# Designing an antibody Fv against a DUF982 protein

The target is a DUF982 domain-containing protein from Rhizobiaceae, or possibly one domain of it. Its site combines the N-terminal loop with a helical surface of charged and hydrophobic residues.

Target: MIEKWWQEPVVLELDGIGKYRTIRNTREAAECLLDTWPVHDGNAYKAAIRMCGHVLRGEQPVDYARQDFIAAAVEAFIHVRA

Starting Fv: VH: QVQLQESGPGLVKPSETLSLTCTVSGFSVRSHFWHWVRQAPGKGLEWLGVILGPVFEAYNTPFTSRLTISVDTSKNQFSLKLSSVTAADTAVYYCARLSSEDDDHWGQGTLVTVSS VL: EIVLTQSPDFQSVTPKEKVTITCRASQSVDENLHWYQQKPDQSPKLLIKHATTLVSGIPSRFSGSGSGTDFTLTINSLEAEDAATYYCQQGESAPLTFGQGTKLEIK

Here is the predicted structure of the unmutated complex.
């Protein structure tokens, strides 16, 4: 599932103070983790990348990528707006 | 600004491998979904496959046994190899970045003719 | 695989008239249905993303509607430059698929 929307979007502060990005699906999350993510060696980051691959291949529910994406944001000290 | 340009031989012999490269500028090839789409003369658009860095690749069902898409991050390029070509593989081949938060970006297309 | 079926395959249309092109998906694609225009010897051009969102720089006479399995592209007042082939494309899941295309000609 590439563009299938998550139940809830994730809004997070990337690219500077007060600059928020809305992530709605696994495609956007995977691009975000690969392009603009500040830290690439954390356990939650690696888990999020792996889960995105599983979801893109249709092997896991899309909201599992959402959960792991949020955990990667917390690990990187990125502000997430509920 | 993102720009894509296809390159490769315009003529390929039957049974050989069609090989094309897309050079990406204005953005990292590692970080997005990169697609190949083709169009036989007078026909519709046919999606061939996609790659997202080391995370994901997928191919259209008829091509799973003979199509490979790969990324070269050092040259900021992604490539297509289609083995065992026939005249049915004659088409304009497009590289593209599809359906992102930004607008789409397409190469100009390159005609590949499969002929003796 | 998600099959997209467009209707009509071909339409000859008088300028200033309203044109409607439909796309039916074989299973739900939610809102992940996109519309492209292609003129002869040109790359496809994205018109509408996510069923309803007009791409920046595309004339407001173009609009999209629908969700799930049934989608419509509307050209509210056709202009001569709109003579082209139109494709729907789903991005919901791999393999990504295009509709067969709808060719519009000007009478």
């Amino acid at each position: 599932m590439i563009e299938k929307w998550w139940q809830e979007p994730v809004v997070l502060e990337l690219d500077g103070i007060g600059k928020y990005r809305t992530i709605r699906n696994t495609r956007e999350a995977a691009e975000c983790l690969l392009d603009t993510w500040p830290v690439h060696d954390g356990n939650a980051y690696k888990a999020a990348i792996r889960m995105c691959g599983h979801v893109l291949r249709g092997e896991q529910p899309v909201d599992y990528a959402r959960q792991d994406f949020i955990a990667a944001a917390v690990e990187a000290f990125i502000h997430v707006r509920a | 600004q993102v720009q894509l340009q296809e390159s490769g031989p315009g003529l390929v012999k039957p049974s050989e491998t069609l090989s094309l490269t897309c050079t990406v500028s204005g953005f990292s090839v590692r970080s997005h979904f990169w697609h190949w789409v083709r169009q036989a003369p007078g026909k519709g658009l046919e999606w061939l496959g996609v790659i997202l860095g080391p995370v994901f690749e997928a191919y259209n069902t008829p091509f799973t046994s003979r199509l490979t898409i790969s990324v070269d991050t050092s040259k900021n390029q992604f490539s297509l190899k289609l083995s065992s070509v026939t005249a049915a593989d004659t088409a304009v081949y497009y590289c593209a970045r599809l359906s992102s938060e930004d607008d789409d970006h397409w190469g100009q297309g390159t005609l590949v003719t499969v002929s003796s | 695989e998600i099959v997209l079926t467009q209707s009509p395959d071909f339409q000859s249309v008088t300028p200033k008239e309203k044109v409607t092109i439909t796309c039916r998906a074989s299973q739900s694609v939610d809102e992940n249905l996109h519309w492209y225009q292609q003129k002869p010897d040109q790359s496809p051009k994205l018109l509408i993303k996510h069923a309803t969102t007009l791409v920046s720089g595309i004339p407001s006479r173009f609009s999209g509607s629908g969700s799930g399995t049934d989608f419509t592209l509307t050209i509210n007042s056709l202009e001569a430059e709109d003579a082209a082939t139109y494709y729907c494309q789903q991005g919901e899941s791999a393999p990504l698929t295009f509709g067969q295309g709808t060719k519009l000609e000007i009478k």

Every statement about binding here rests on scoring the interfaces of predicted structures, so neither structures nor outcomes are measured. Numbering is sequential along each chain. Binder residues are marked VH or VL; all others are the target's. Each trial modifies the template, the best design so far.

## VL and the N-terminal loop

What does VH S99Q with VL E31D/E92N do?

Predicted affinity is about level, and the template stays. VH Q99 keeps the backbone hydrogen bond to R27. VL D31 adds a hydrogen bond to W5, while VL N92 gives up the salt bridge to K4, so gain and loss may cancel.

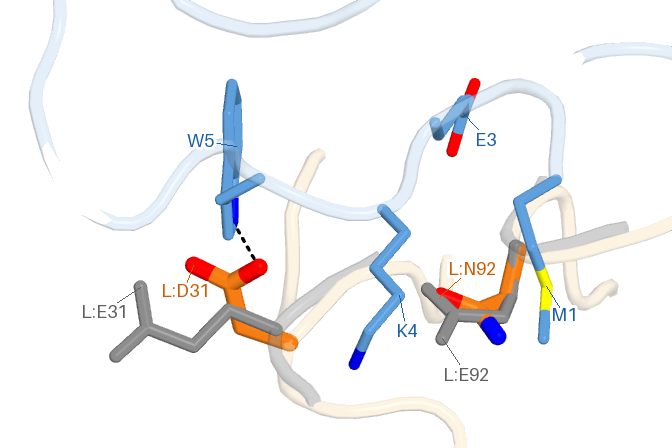
VL E31D/E92N near M1, E3, K4 and W5, with old side chains gray, new ones orange and target residues blue. These views use one predicted model apiece and draw its polar contacts as dashes; only those that persist from model to model count as bonds in the text.

## The VH aromatic residues

How does VH F33Y/S99Y fare?

It scores far below the template. VH F33 lay against R27, E31 and L56, and VH S99 also met R27. Enlarging both may crowd this patch, but the variant has no reliable pose to confirm it.

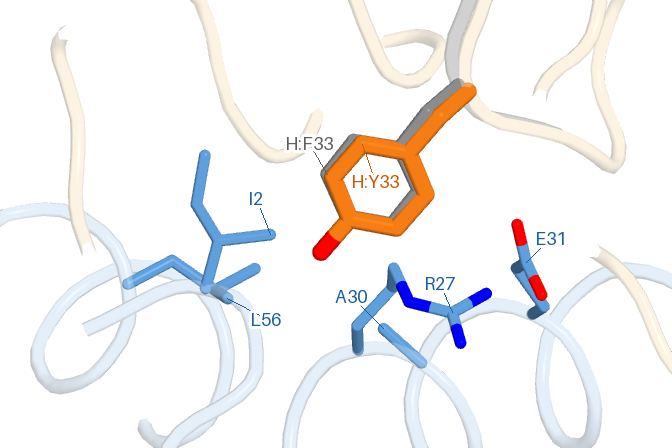
VH F33Y beside R27, E31 and L56.

What follows from VH F33K with VL G91V?

Predicted affinity falls sharply, and the pose is uncertain. Lysine replaces a ring with a positive charge near R27, and valine adds bulk where glycine's backbone bonded to E3. Either could be responsible.

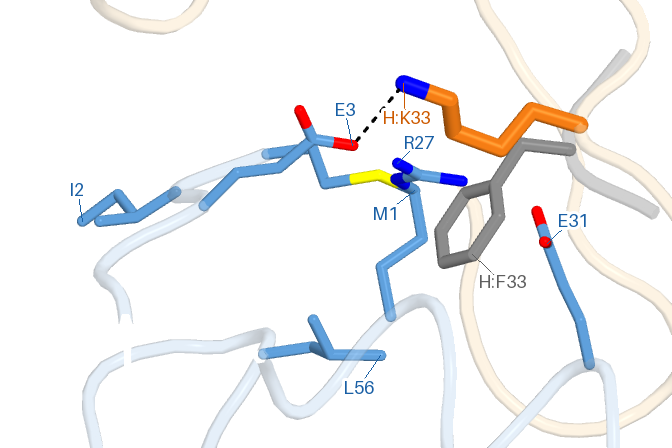
VH F33K with R27, E31 and L56.

What about VH F56D with VL N32R?

The pair is predicted to bind far worse. Aspartate is probably a poor substitute for a ring that covered I2, L56 and R57, and arginine may disturb the bond from VL N32 to the E3 backbone. The new contacts cannot be placed reliably.

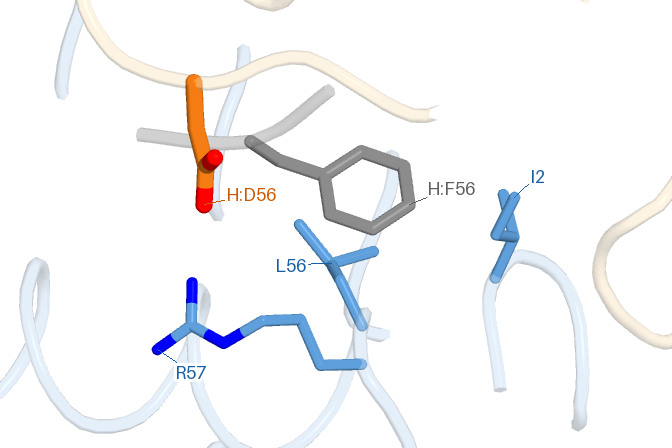
VH F56D laid onto the earlier pose, near I2, L56 and R57.

How does VH F56I with VL G91Y compare?

Predicted affinity is lower. The binder shifts, with VH I56 touching I49 instead of I2, L56 and R57. VL Y91 rests against E3 but lacks glycine's backbone bond, perhaps because the ring holds the loop away.

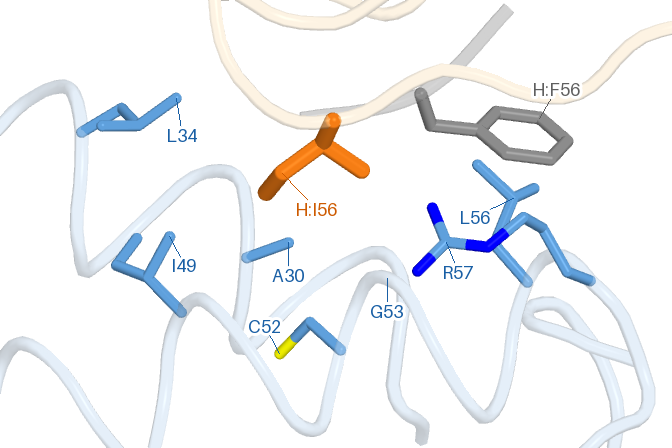
VH F56I among I49, L56 and R57.

What is the effect of VH F27Y with VL D30F?

It is predicted to destabilize the complex. VH F27 touched D35 and VL D30 formed a salt bridge with K4, whereas neither new ring finds a lasting partner.

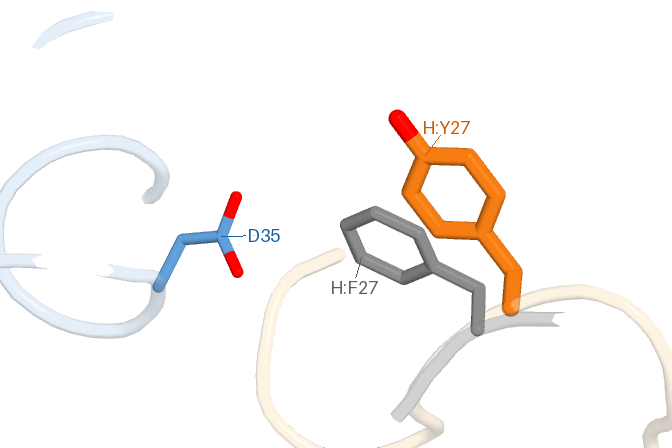
VH F27Y near D35.

## CDR-H1 and CDR-L1

Where does VH H32R/F33D with VL N32R land?

It scores below the template. VH R32 still touches E31, but VH D33 trades the ring's contacts for a negative charge close to that acid. Although VL R32 forms a salt bridge with E3, the hydrogen bonds from VL H34 and VL G91 to E3 disappear, which may outweigh it.

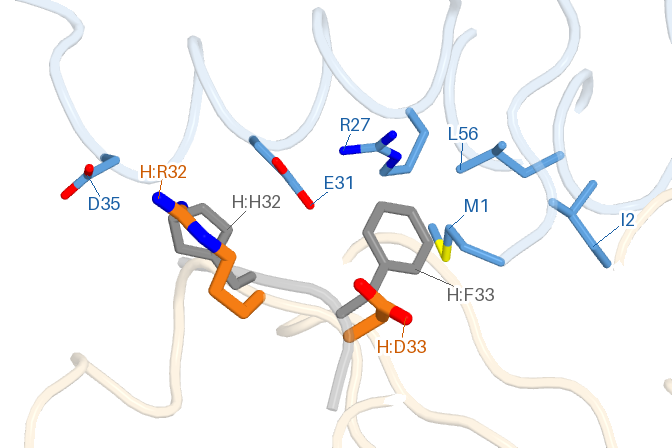
VH H32R/F33D near R27, E31 and D35.

What happens with VL N32L/H34R/S93Y?

Predicted affinity falls steeply. VL positions 32 and 34 both release E3, and in a shifted pose VL Y93 meets L56, whereas serine met M1. Backbone bonds to I2 and E3 also go, suggesting that the hold on the N-terminal loop matters.

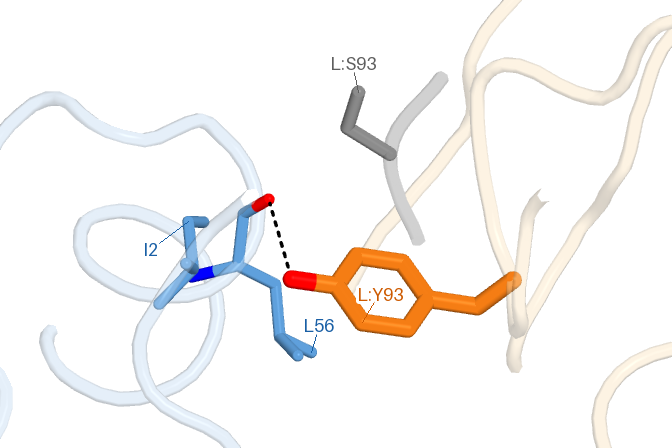
VL S93Y near I2 and L56, with the old binder laid onto the new pose.

## CDR-L3 against E3 and K4

What comes of VH S31T with VL E92D?

Predicted affinity rises, and this becomes the template. VH T31 stays against D35 but loses the hydrogen bond to L34. The shorter VL D92 keeps the K4 salt bridge and bonds to the backbone of K4 instead of I2 and E3. Added VH contacts with A30, G53 and L56 may explain the gain, which cannot be assigned to either replacement.

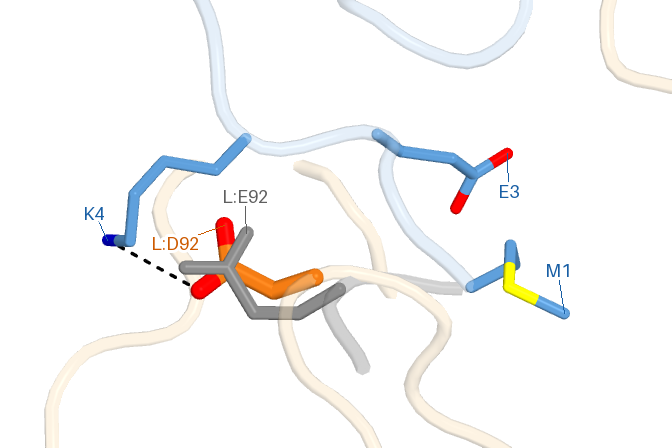
VL E92D beside M1, E3 and K4.

How does VH E101T with VL G91S perform?

It is predicted to bind worse. VH T101 touches E28, where glutamate only grazed R27, and VL S91 adds a hydrogen bond to E3. These local changes do not explain the decline, though the recent contacts with A30, G53 and L56 are lost.

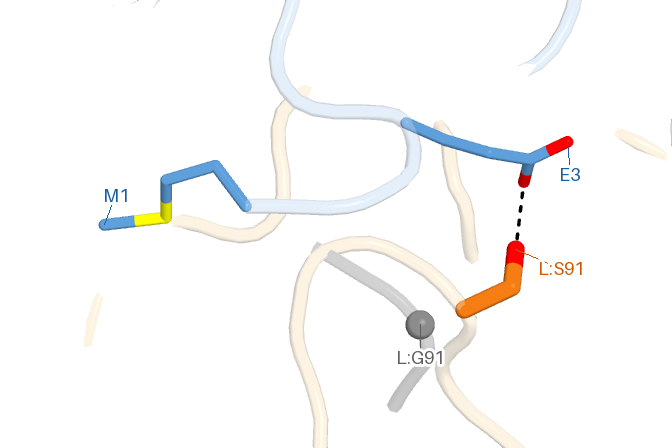
VL G91S near M1 and E3.

And VH E57D with VL G91K?

This variant scores far below the template. VH D57 loses the backbone hydrogen bond to the target's R57, and the same helical contacts go. VL K91 keeps its backbone bond to E3, so the size of the drop is only partly explained.

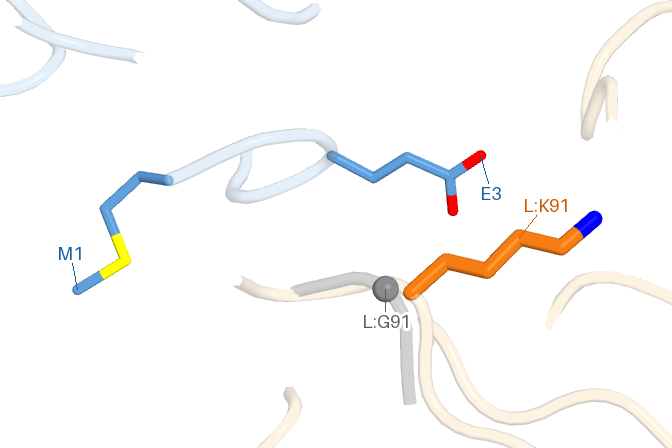
VL G91K near M1 and E3.

## The VH loops across the helices

What does VH H32K/F33E with VL N32L do?

It is predicted to stabilize the complex, and all three replacements carry forward. In a shifted pose, VH K32 adds a salt bridge to D35, and VH E33 exchanges most of the ring's contacts for a salt bridge to R27 and a backbone bond to E31. VL L32 loses asparagine's hydrogen bond but lies along E3 and K4. Charge matching plausibly helps, and glutamate may reach R27 where the earlier aspartate could not.

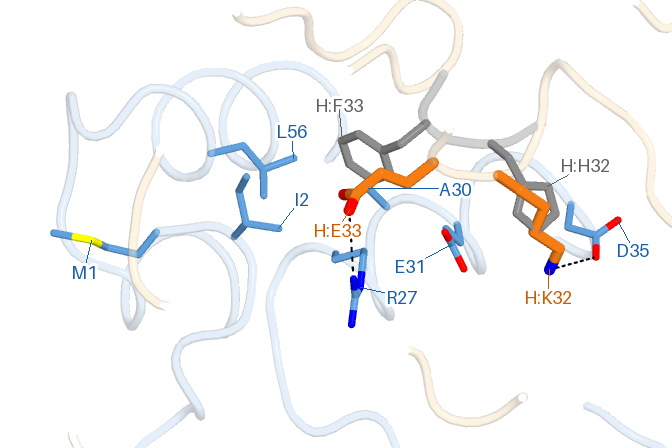
VH H32K/F33E with R27, E31 and D35.

How does VH L52H/S99K with VL H34K fare?

Predicted affinity is far lower, with no dependable pose. VH L52 made hydrophobic contact with L34, VH S99 bonded to R27, and VL H34 to E3. A polar ring beside L34 or lysine beside R27 could be costly, as could disturbing E3.

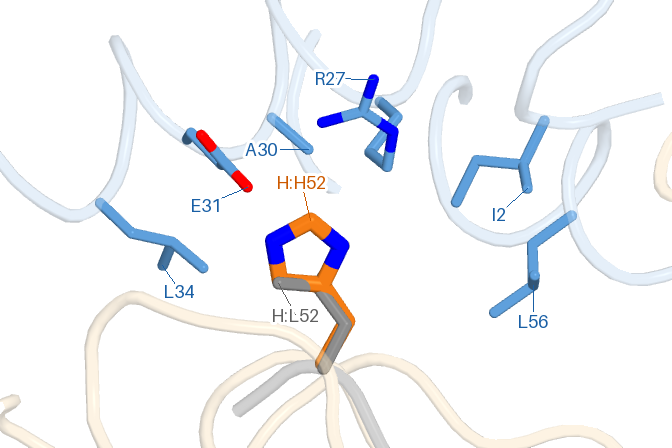
VH L52H near A30, E31 and L34.

What results from VH F56Y with VL G91S?

The variant is predicted to bind better and becomes the template. VH Y56 keeps a ring against L56 and R57, exchanging I2 for G53. VL S91 adds a side-chain hydrogen bond to E3, while VH E33 gains contact with M1 and loses its R27 salt bridge. Since VL G91S also appears in a losing pair, its value may depend on context.

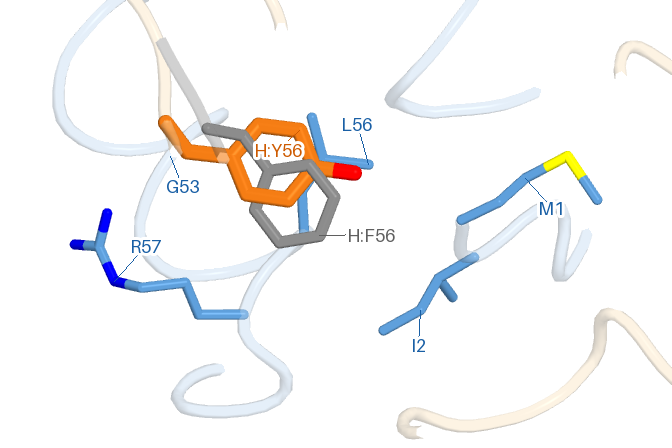
VH F56Y beside G53, L56 and R57.

What about VH T31S/K32R?

Predicted affinity falls. VH S31 still touches L34 and D35, and VH R32 keeps the D35 salt bridge while adding contact with E31. Apart from VH L98 leaving M1, the contacts offer little explanation.

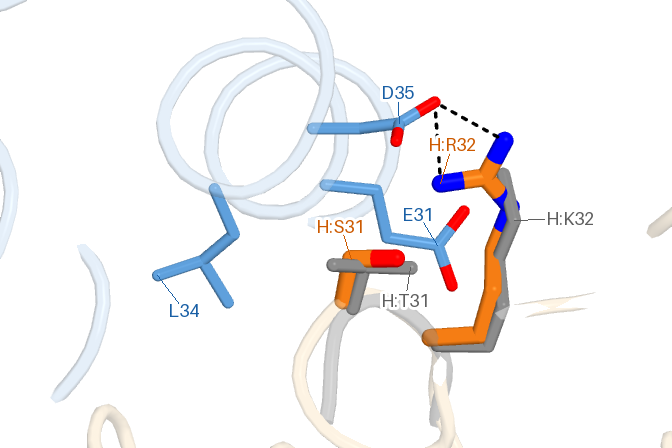
VH T31S/K32R near E31, L34 and D35.

How does VH S99H with VL A94D compare?

It scores below the template. VH H99 bonds to E3 and R27, which serine only brushed, and VL D94 bonds to M1 where alanine touched I2. However, VH L52 leaves E31 and L34, and VH E33 nears the like-charged E3, which may cost more than the new bonds supply.

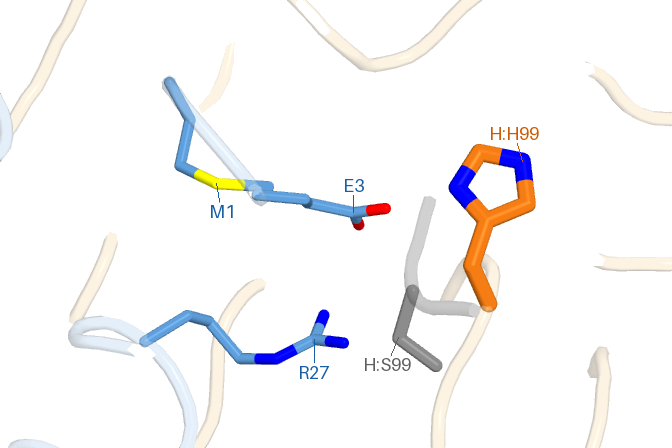
VH S99H with M1, E3 and R27.

## The whole interface

The best design carries VH S31T/H32K/F33E/F56Y and VL N32L/G91S/E92D. It is predicted to bind far better than the start, with a confidently modelled interface.

Final Fv: VH: QVQLQESGPGLVKPSETLSLTCTVSGFSVRTKEWHWVRQAPGKGLEWLGVILGPVYEAYNTPFTSRLTISVDTSKNQFSLKLSSVTAADTAVYYCARLSSEDDDHWGQGTLVTVSS VL: EIVLTQSPDFQSVTPKEKVTITCRASQSVDELLHWYQQKPDQSPKLLIKHATTLVSGIPSRFSGSGSGTDFTLTINSLEAEDAATYYCQQSDSAPLTFGQGTKLEIK

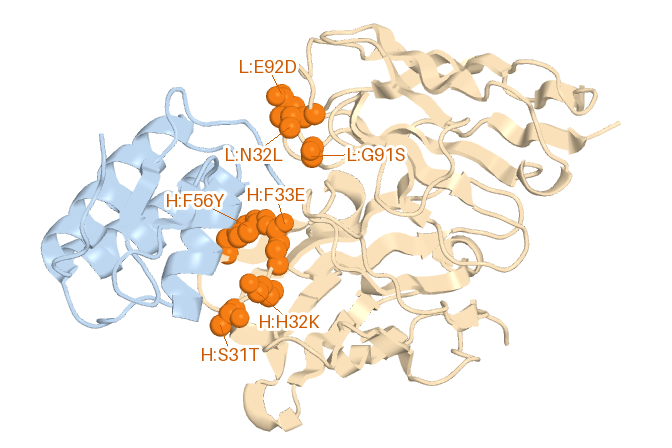
The final complex, with the target pale blue, the binder pale orange and changed side chains as orange spheres.

On the helices, the predictions favor matched charges beside a hydrophobic patch. VH K32 pairs with D35 and VH R97 with E31, while VH E33 lies against R27 and VH T31 against L34 and D35. Nonpolar VH L52, VH P54 and VH V55 cover L34, and an aromatic ring at VH 56 covers L56 and R57.

At the N-terminal loop, they favor small hydrogen-bonding residues for E3 (VL S91 and VH S100), an acid at VL 92 for K4, and nonpolar contacts from VL L32, VL A94, VL L96 and VH L98.

They disfavor designs with residues larger than serine at VL 91, lysine or arginine at VL 34, arginine at VH 32, a ring or lysine at VH 99, or no ring at VH 56. Because every trial combines replacements, these preferences remain inferences about combinations.